Q: The target is a bacterial cyclic nucleotide-binding domain-containing protein: MVELADDKYAKYEKYRPLVESIELFDGIEFKNCIKIMAMALQSKIMTGDVIFRKGDAGREMYVVLKGRVQIVDEDVRGDRTLAVLGEGETFGEMAFFERKERSAKAVAMDNCILLALDEDRIQRLLTKSVAVRLLFNLSRMLSRRLRDTNLLLARAKEH

The starting nanobody, numbered sequentially along its chain, is: QVQLVESGGGLVQAGGSLRLSCTASGRTFSNDDMAWFRQAPGKEREFLATVIEILRKNYYMDSVKGRFTISRDKGKNTVYLQMDSLKPEDTAVYYCTADNILNFDVEYWGQGTQVTVSS

The predicted pose of the binder on its target:
Amino acid sequence: MVELADDKYAKYEKYRPLVESIELFDGIEFKNCIKIMAMALQSKIMTGDVIFRKGDAGREMYVVLKGRVQIVDEDVRGDRTLAVLGEGETFGEMAFFERKERSAKAVAMDNCILLALDEDRIQRLLTKSVAVRLLFNLSRMLSRRLRDTNLLLARAKEH
Amino acid sequence: QVQLVESGGGLVQAGGSLRLSCTASGRTFSNDDMAWFRQAPGKEREFLATVIEILRKNYYMDSVKGRFTISRDKGKNTVYLQMDSLKPEDTAVYYCTADNILNFDVEYWGQGTQVTVSS
């Protein structure tokens, strides 16, 4: 019976709307999403705090649980906003995938709650099906962001 | 030190209404996700409704949606469950919960309040 199979996780049912709001978790079974959240580091970031800077060594990928994060290209003549990310969105994936330093600055625009995921923690949850779904979700996200960047570039050339 | 205290339970006839209250003490729970669960005799604990602060919305299980309404008064550190159109199958011990999203594995539970719905 479905109720009996789900009873181990009955106390976590209240988090189902939160889990469903997270793009990275799309198509992943609820129990596996709860395991990921339980193993992740959660952090509270105040408005205006810098989460990381261009060139930093950290490689965590982040999910925004609350608030907004600004992705900024730092330049000597002034910073440029590359993206504004809201609740349920993921950032920091480039350093995570490429195993390289941060490519941009991330700054909290509001009081934020973030879920931090690193490669070691994610690897502990990798069944083949979870890993495939995570990679597909990240690929889809990167594809959308490339499309959005191309649109912004086209608009900037019109000015 | 940290306590959640439910109140407002009792005996009510089918079709009737009750309003449960849960008052927190020992610290402010204004940023916590507050929820209601129930446990009927011989059954497992069942989630009913929650206020999800980070989503700024209420969430209800289908079995109670439209009949139960969760609400919160942050100034009084209190969460409410308005229960309308009560049925005998709503008979259970009702529990209030809170947890801190920053500490996923730590949660607080009240001691429960009995609701009995007679036919």
């Amino acid at each position: 019976m479905v109720e009996l199979a789900d009873d181990k996780y009955a106390k976590y049912e209240k988090y189902r709307p939160l889990v469903e709001s997270i793009e990275l978790f799309d198509g992943i079974e609820f129990k596996n999403c709860i395991k990921i959240m339980a193993m992740a580091l959660q952090s509270k970031i105040m408005t205006g705090d810098v989460i990381f800077r261009k060139g930093d060594a950290g490689r965590e990928m982040y999910v925004v649980l609350k608030g907004r994060v600004q992705i900024v290209d730092e330049d000597v003549r002034g910073d440029r906003t590359l993206a504004v990310l809201g609740e349920g969105e993921t950032f920091g994936e480039m350093a995570f995938f490429e195993r390289k330093e941060r490519s941009a600055k991330a700054v909290a625009m509001d009081n934020c709650i973030l879920l931090a995921l690193d490669e070691d923690r994610i690897q502990r949850l990798l069944t083949k099906s979870v890993a495939v779904r995570l990679l597909f979700n990240l690929s889809r996200m990167l594809s959308r962001r490339l499309r959005d960047t191309n649109l912004l570039l086209a608009r900037a050339k019109e000015h | 030190q940290v306590q959640l205290v439910e109140s407002g339970g009792g005996l009510v006839q089918a079709g009737g209404s009750l309003r449960l209250s849960c008052t927190a003490s020992g610290r402010t729970f204004s940023n916590d996700d507050m929820a209601w669960f129930r446990q009927a005799p011989g059954k497992e604990r069942e989630f009913l409704a929650t206020v999800i602060e980070i989503l700024r919305k209420n969430y209800y299980m289908d079995s109670v949606k439209g009949r139960f309404t969760i609400s919160r008064d942050k100034g009084k550190n209190t969460v409410y469950l308005q229960m309308d159109s009560l049925k005998p199958e709503d008979t259970a011990v009702y529990y209030c919960t809170a947890d801190n999203i920053l500490n996923f594995d730590v949660e607080y539970w009240g001691q429960g309040t009995q609701v009995t719905v007679s036919s």

A: Every structure and effect on binding here is computed, not measured.

Q: The binder's F104, in CDR3, rests against target Y12, Y15, I34 and A38. Is the F104Y variant predicted to bind better?

A: No, worse, and the model cannot place it reliably. The added hydroxyl may suit this largely nonpolar patch poorly. F104 stays.

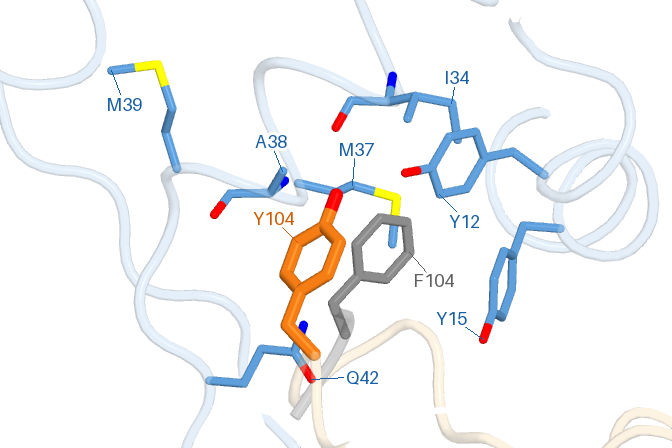
F104Y overlaid on the earlier pose near Y12, Y15 and I34, with the old side chain gray, the new orange and target residues blue. Throughout, dashed lines are the polar contacts of just the one model drawn; the text counts only contacts that most of the models share.

Q: A35W changes a CDR1 residue that grazes target K14, and F104W enlarges that same CDR3 ring. Is this variant worse than the working design?

A: Yes, predicted far worse, with no dependable pose. Either tryptophan could crowd its surroundings, so neither can be blamed alone.

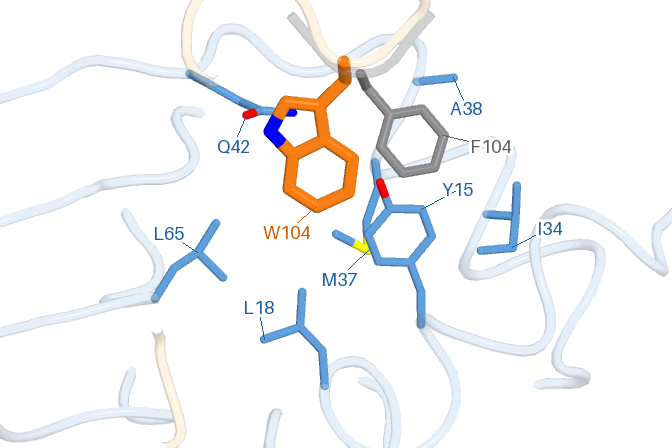
F104W overlaid on the earlier pose near target Y15, I34 and M37.

Q: CDR3's L102 lies along target Q42, S43 and K44, with a backbone hydrogen bond to Q42. Is L102E worth pursuing?

A: No, predicted binding is much weaker and the placement uncertain. Despite the nearby lysine, this strand may need leucine's nonpolar shape.

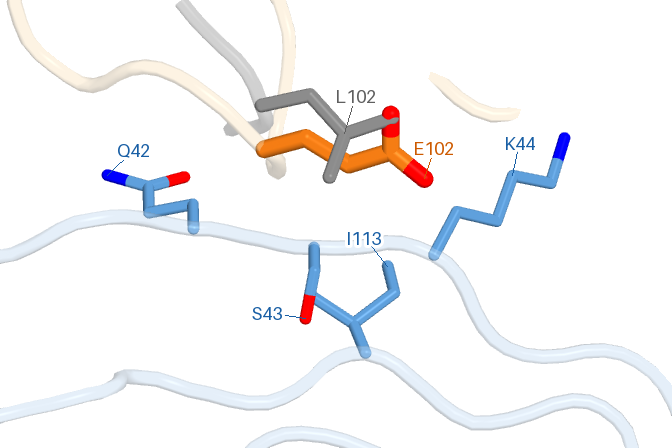
L102E overlaid on the earlier pose beside target Q42, S43 and K44.

Q: CDR3's I101 touches target L18 and M37, and its backbone bonds to Q42. How would you classify I101V combined with F104W?

A: Affinity-enhancing in the prediction, so this becomes the working design. V101 retains L18 and the backbone bond but gives up M37, which W104 picks up in place of A38. The smaller residue may make room for the larger, though neither edit is isolated. The earlier tryptophan pair may therefore have suffered from A35W, or from retaining I101.

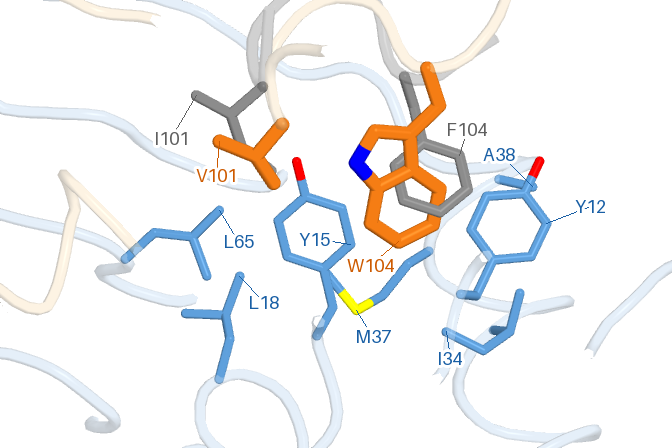
I101V and F104W near target Y12, Y15, L18 and M37.

Q: The binder's L102 now contacts target Q42 and I113. L102I: keep or toss?

A: Toss; predicted binding falls sharply, and no clear pose emerges. Isoleucine is just as nonpolar but branches nearer the backbone, suggesting that shape matters here.

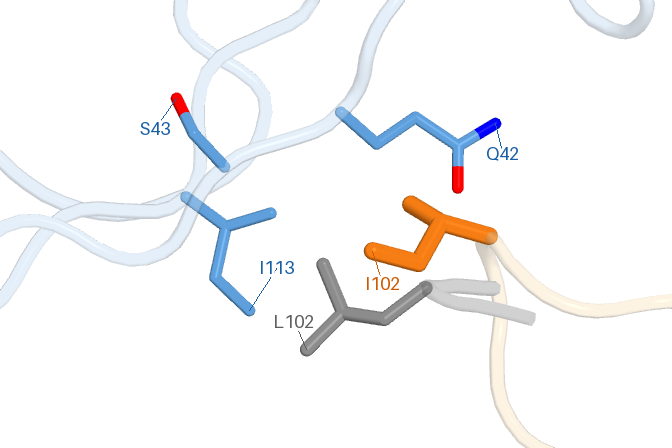
L102I overlaid on the earlier pose beside target Q42, S43 and I113.

Q: L102P replaces the same leucine against target Q42 and I113. Keep, cut or indifferent?

A: Cut; modelled binding is far worse, again without a trustworthy pose. Proline shortens the side chain and constrains the backbone, probably spoiling leucine's fit.

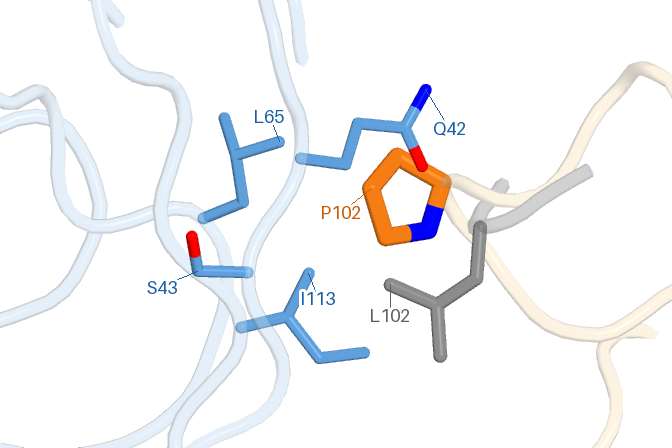
L102P near target Q42, S43 and I113.

Q: CDR3's D99 forms a salt bridge with target K14 and a hydrogen bond with Y15. Is D99S predicted to bind better?

A: Yes, and it joins the working design. S99 hydrogen-bonds to both residues, while the binder's E107 moves its salt bridge from target K11 to K14. A small neutral group may serve better here, with the lysine's charge balanced from elsewhere.

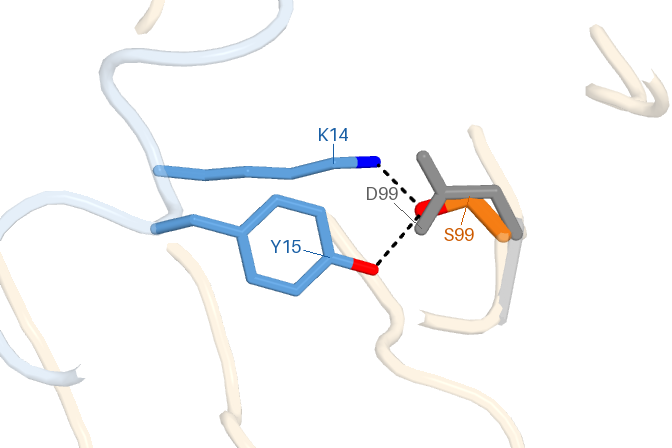
D99S beside target K14 and Y15.

Q: I52, in CDR2, sits against target P17. Is the I52Y variant worse than the working design?

A: Yes, far worse by prediction, with no settled pose. An aromatic ring may be too bulky for this spot.

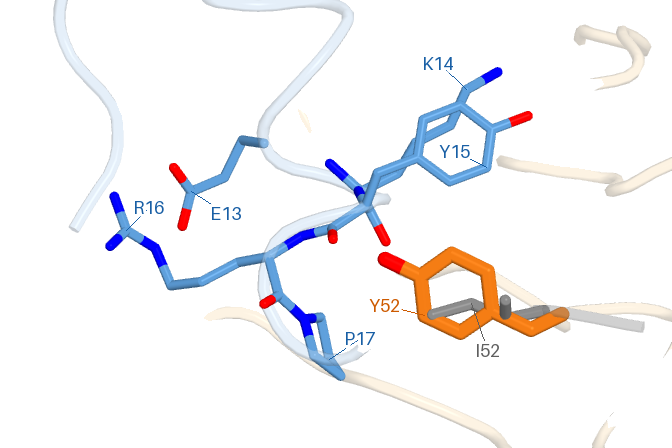
I52Y overlaid on the earlier pose near target K14, R16 and P17.

Q: L55, also in CDR2, covers target P17 and L18. Is L55W worth pursuing?

A: No, it is expected to bind much worse, and its position is unresolved. Tryptophan probably overfills the space that leucine occupies.

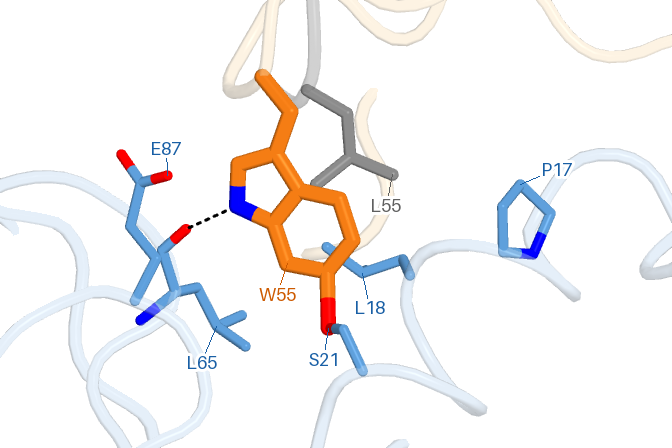
L55W near target P17, L18 and S21.

Q: CDR3's D105 has no lasting contact with the target. Is D105G affinity-enhancing, affinity-reducing or neutral?

A: Strongly enhancing in the model, and it is carried forward. G105 only brushes target Y12, but the binder's V101 gains contact with Y15, and W104 with A38. Losing a charge or freeing the backbone may let the loop settle closer.

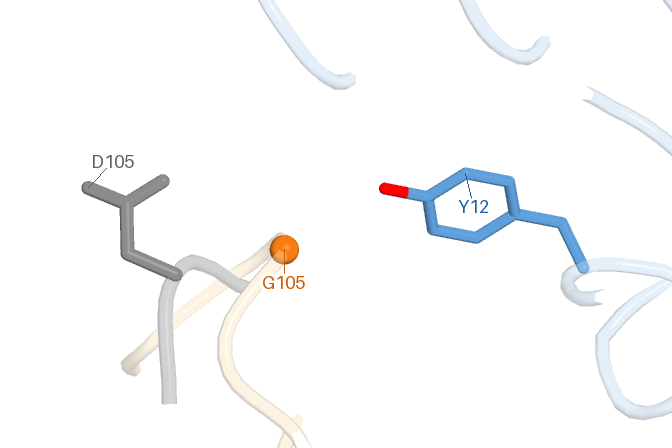
D105G beside target Y12.

Q: I52D puts an acid where the binder's isoleucine meets target P17. Keep or toss?

A: Toss; computed binding drops steeply, leaving no reliable pose. Together with the tyrosine result, this suggests the site wants a compact, nonpolar side chain.

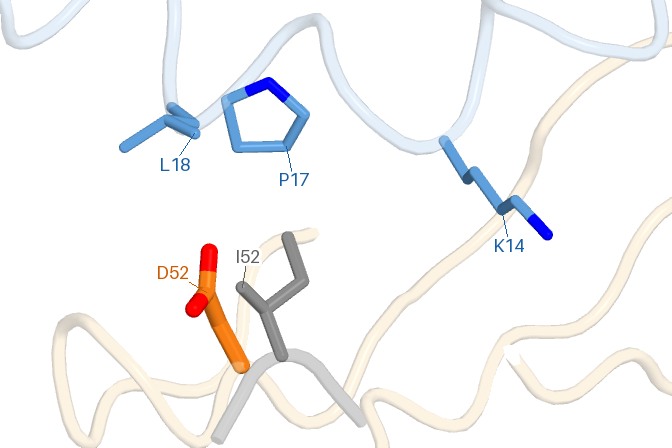
I52D near target K14, P17 and L18.

Q: N31, in CDR1, makes no persistent target contact. What is your call on N31D?

A: Indifferent; predicted binding is about level. D31 also stays clear of the target, which likely explains it. The working design keeps N31.

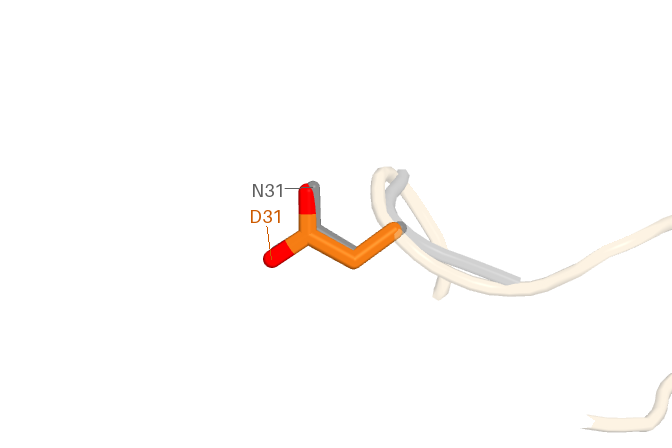
N31D, with no target residue close enough to draw.

Q: CDR1's D33 hydrogen-bonds to target Y15, and CDR2's I54 nestles against L18, L65, K66 and I113. Is D33M with I54M predicted to bind better?

A: No, far worse. M33 touches target K14 and Y15 without the hydrogen bond, and M54 loses I113. Either loss could matter, and the pair cannot separate them.

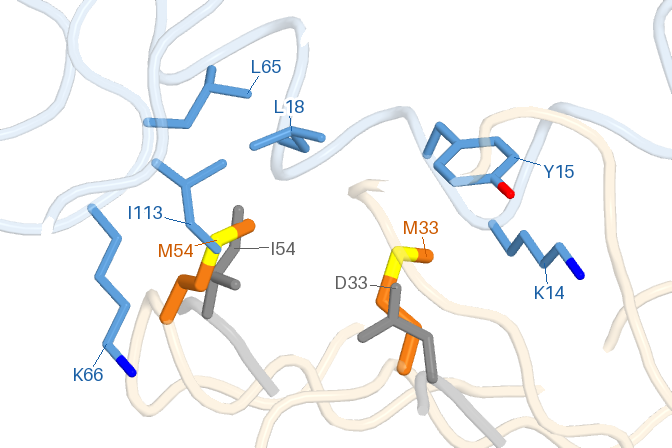
D33M and I54M near target K14, Y15, L18 and I113.

Q: The binder's V101 now leans on target Y15. Is V101Y worse than the working design?

A: Yes, much worse in the prediction. Y101 only skims target Y15, L18 and Q42, and the neighboring L102 loses Q42 and S43. The large ring seems to push the loop off that strand.

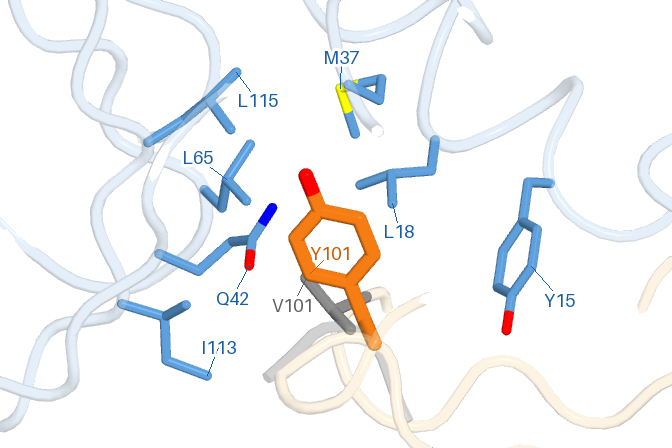
V101Y near target Y15, L18 and Q42.

Q: In CDR3, W104 spans target Y12, Y15, I34, M37 and A38, while E107 touches K11 and pairs with K14. Is W104L with E107D worth pursuing?

A: No, modelled binding is far weaker. L104 misses target I34 and A38, and D107 forms its salt bridge with K11 instead. Poorer filling of the nonpolar patch is a plausible cause, but both edits could contribute.

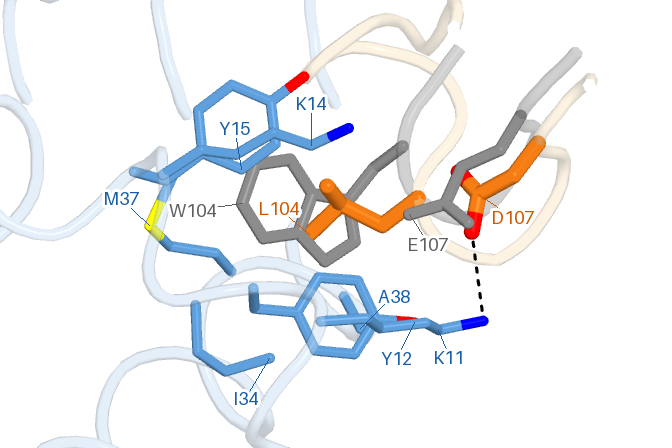
W104L and E107D near target K11, Y12, Y15 and I34.

Q: D33L replaces the binder's hydrogen-bond partner for target Y15, and I52F replaces the isoleucine against P17. How do you classify this variant?

A: Strongly affinity-reducing, as predicted, with no secure pose. A lost hydrogen bond and extra bulk at binder position 52 both fit earlier results, though their shares are unknown.

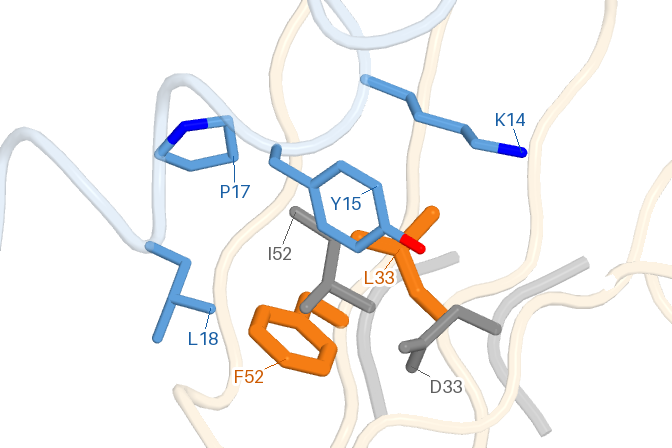
D33L and I52F near target K14, Y15 and P17.

Q: E107M removes the binder's acid that touches target K11 and pairs with K14. Keep or toss?

A: Either; predicted binding hardly changes, so E107 stays. M107 lies against target K11 and Y12, and the binder's D33 gains a backbone hydrogen bond with K14. These may offset the lost salt bridge.

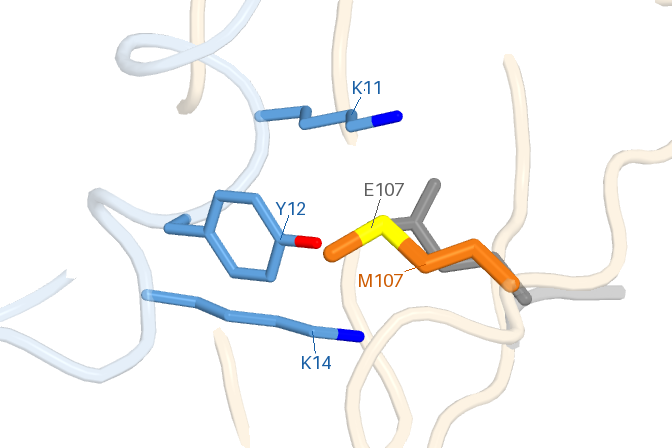
E107M near target K11, Y12 and K14.

Q: Which design is best overall?

A: The one carrying D99S, I101V, F104W and D105G, all in CDR3. It has a confidently modelled interface and is predicted to bind far better than the start.

Its sequence is: QVQLVESGGGLVQAGGSLRLSCTASGRTFSNDDMAWFRQAPGKEREFLATVIEILRKNYYMDSVKGRFTISRDKGKNTVYLQMDSLKPEDTAVYYCTASNVLNWGVEYWGQGTQVTVSS

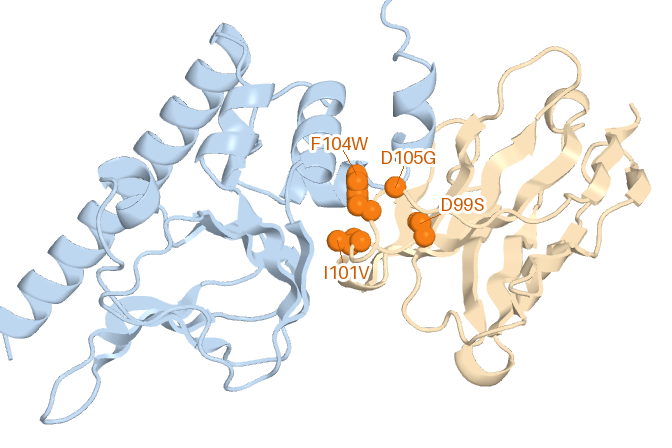
The final complex, with the target pale blue, the binder pale orange and side chains that differ from the start as orange spheres.

Q: What does this target want from a binder?

A: The predictions favor a large aromatic at binder position 104, covering target Y12, Y15, I34, M37 and A38, with tryptophan there paired with a small valine at 101. They favor leucine specifically at 102, along target Q42 to K44 and I113, and glycine at 105.

In CDR2, the aliphatic I52, I54 and L55 cover the target surface around P17 and L18. Target K14 and Y15 suit small hydrogen-bonding partners, supplied by the binder's S99 and D33, while the charge at 107 appears dispensable. The binder's F37, F47, T50, Y59 and M61 also make contact but go untested.

The predictions argue against bulky rings at binder positions 52, 55 and 101, acids at 52 and 102, and tyrosine at 104. Even isoleucine fares badly at 102, so shape seems to count as much as nonpolar character.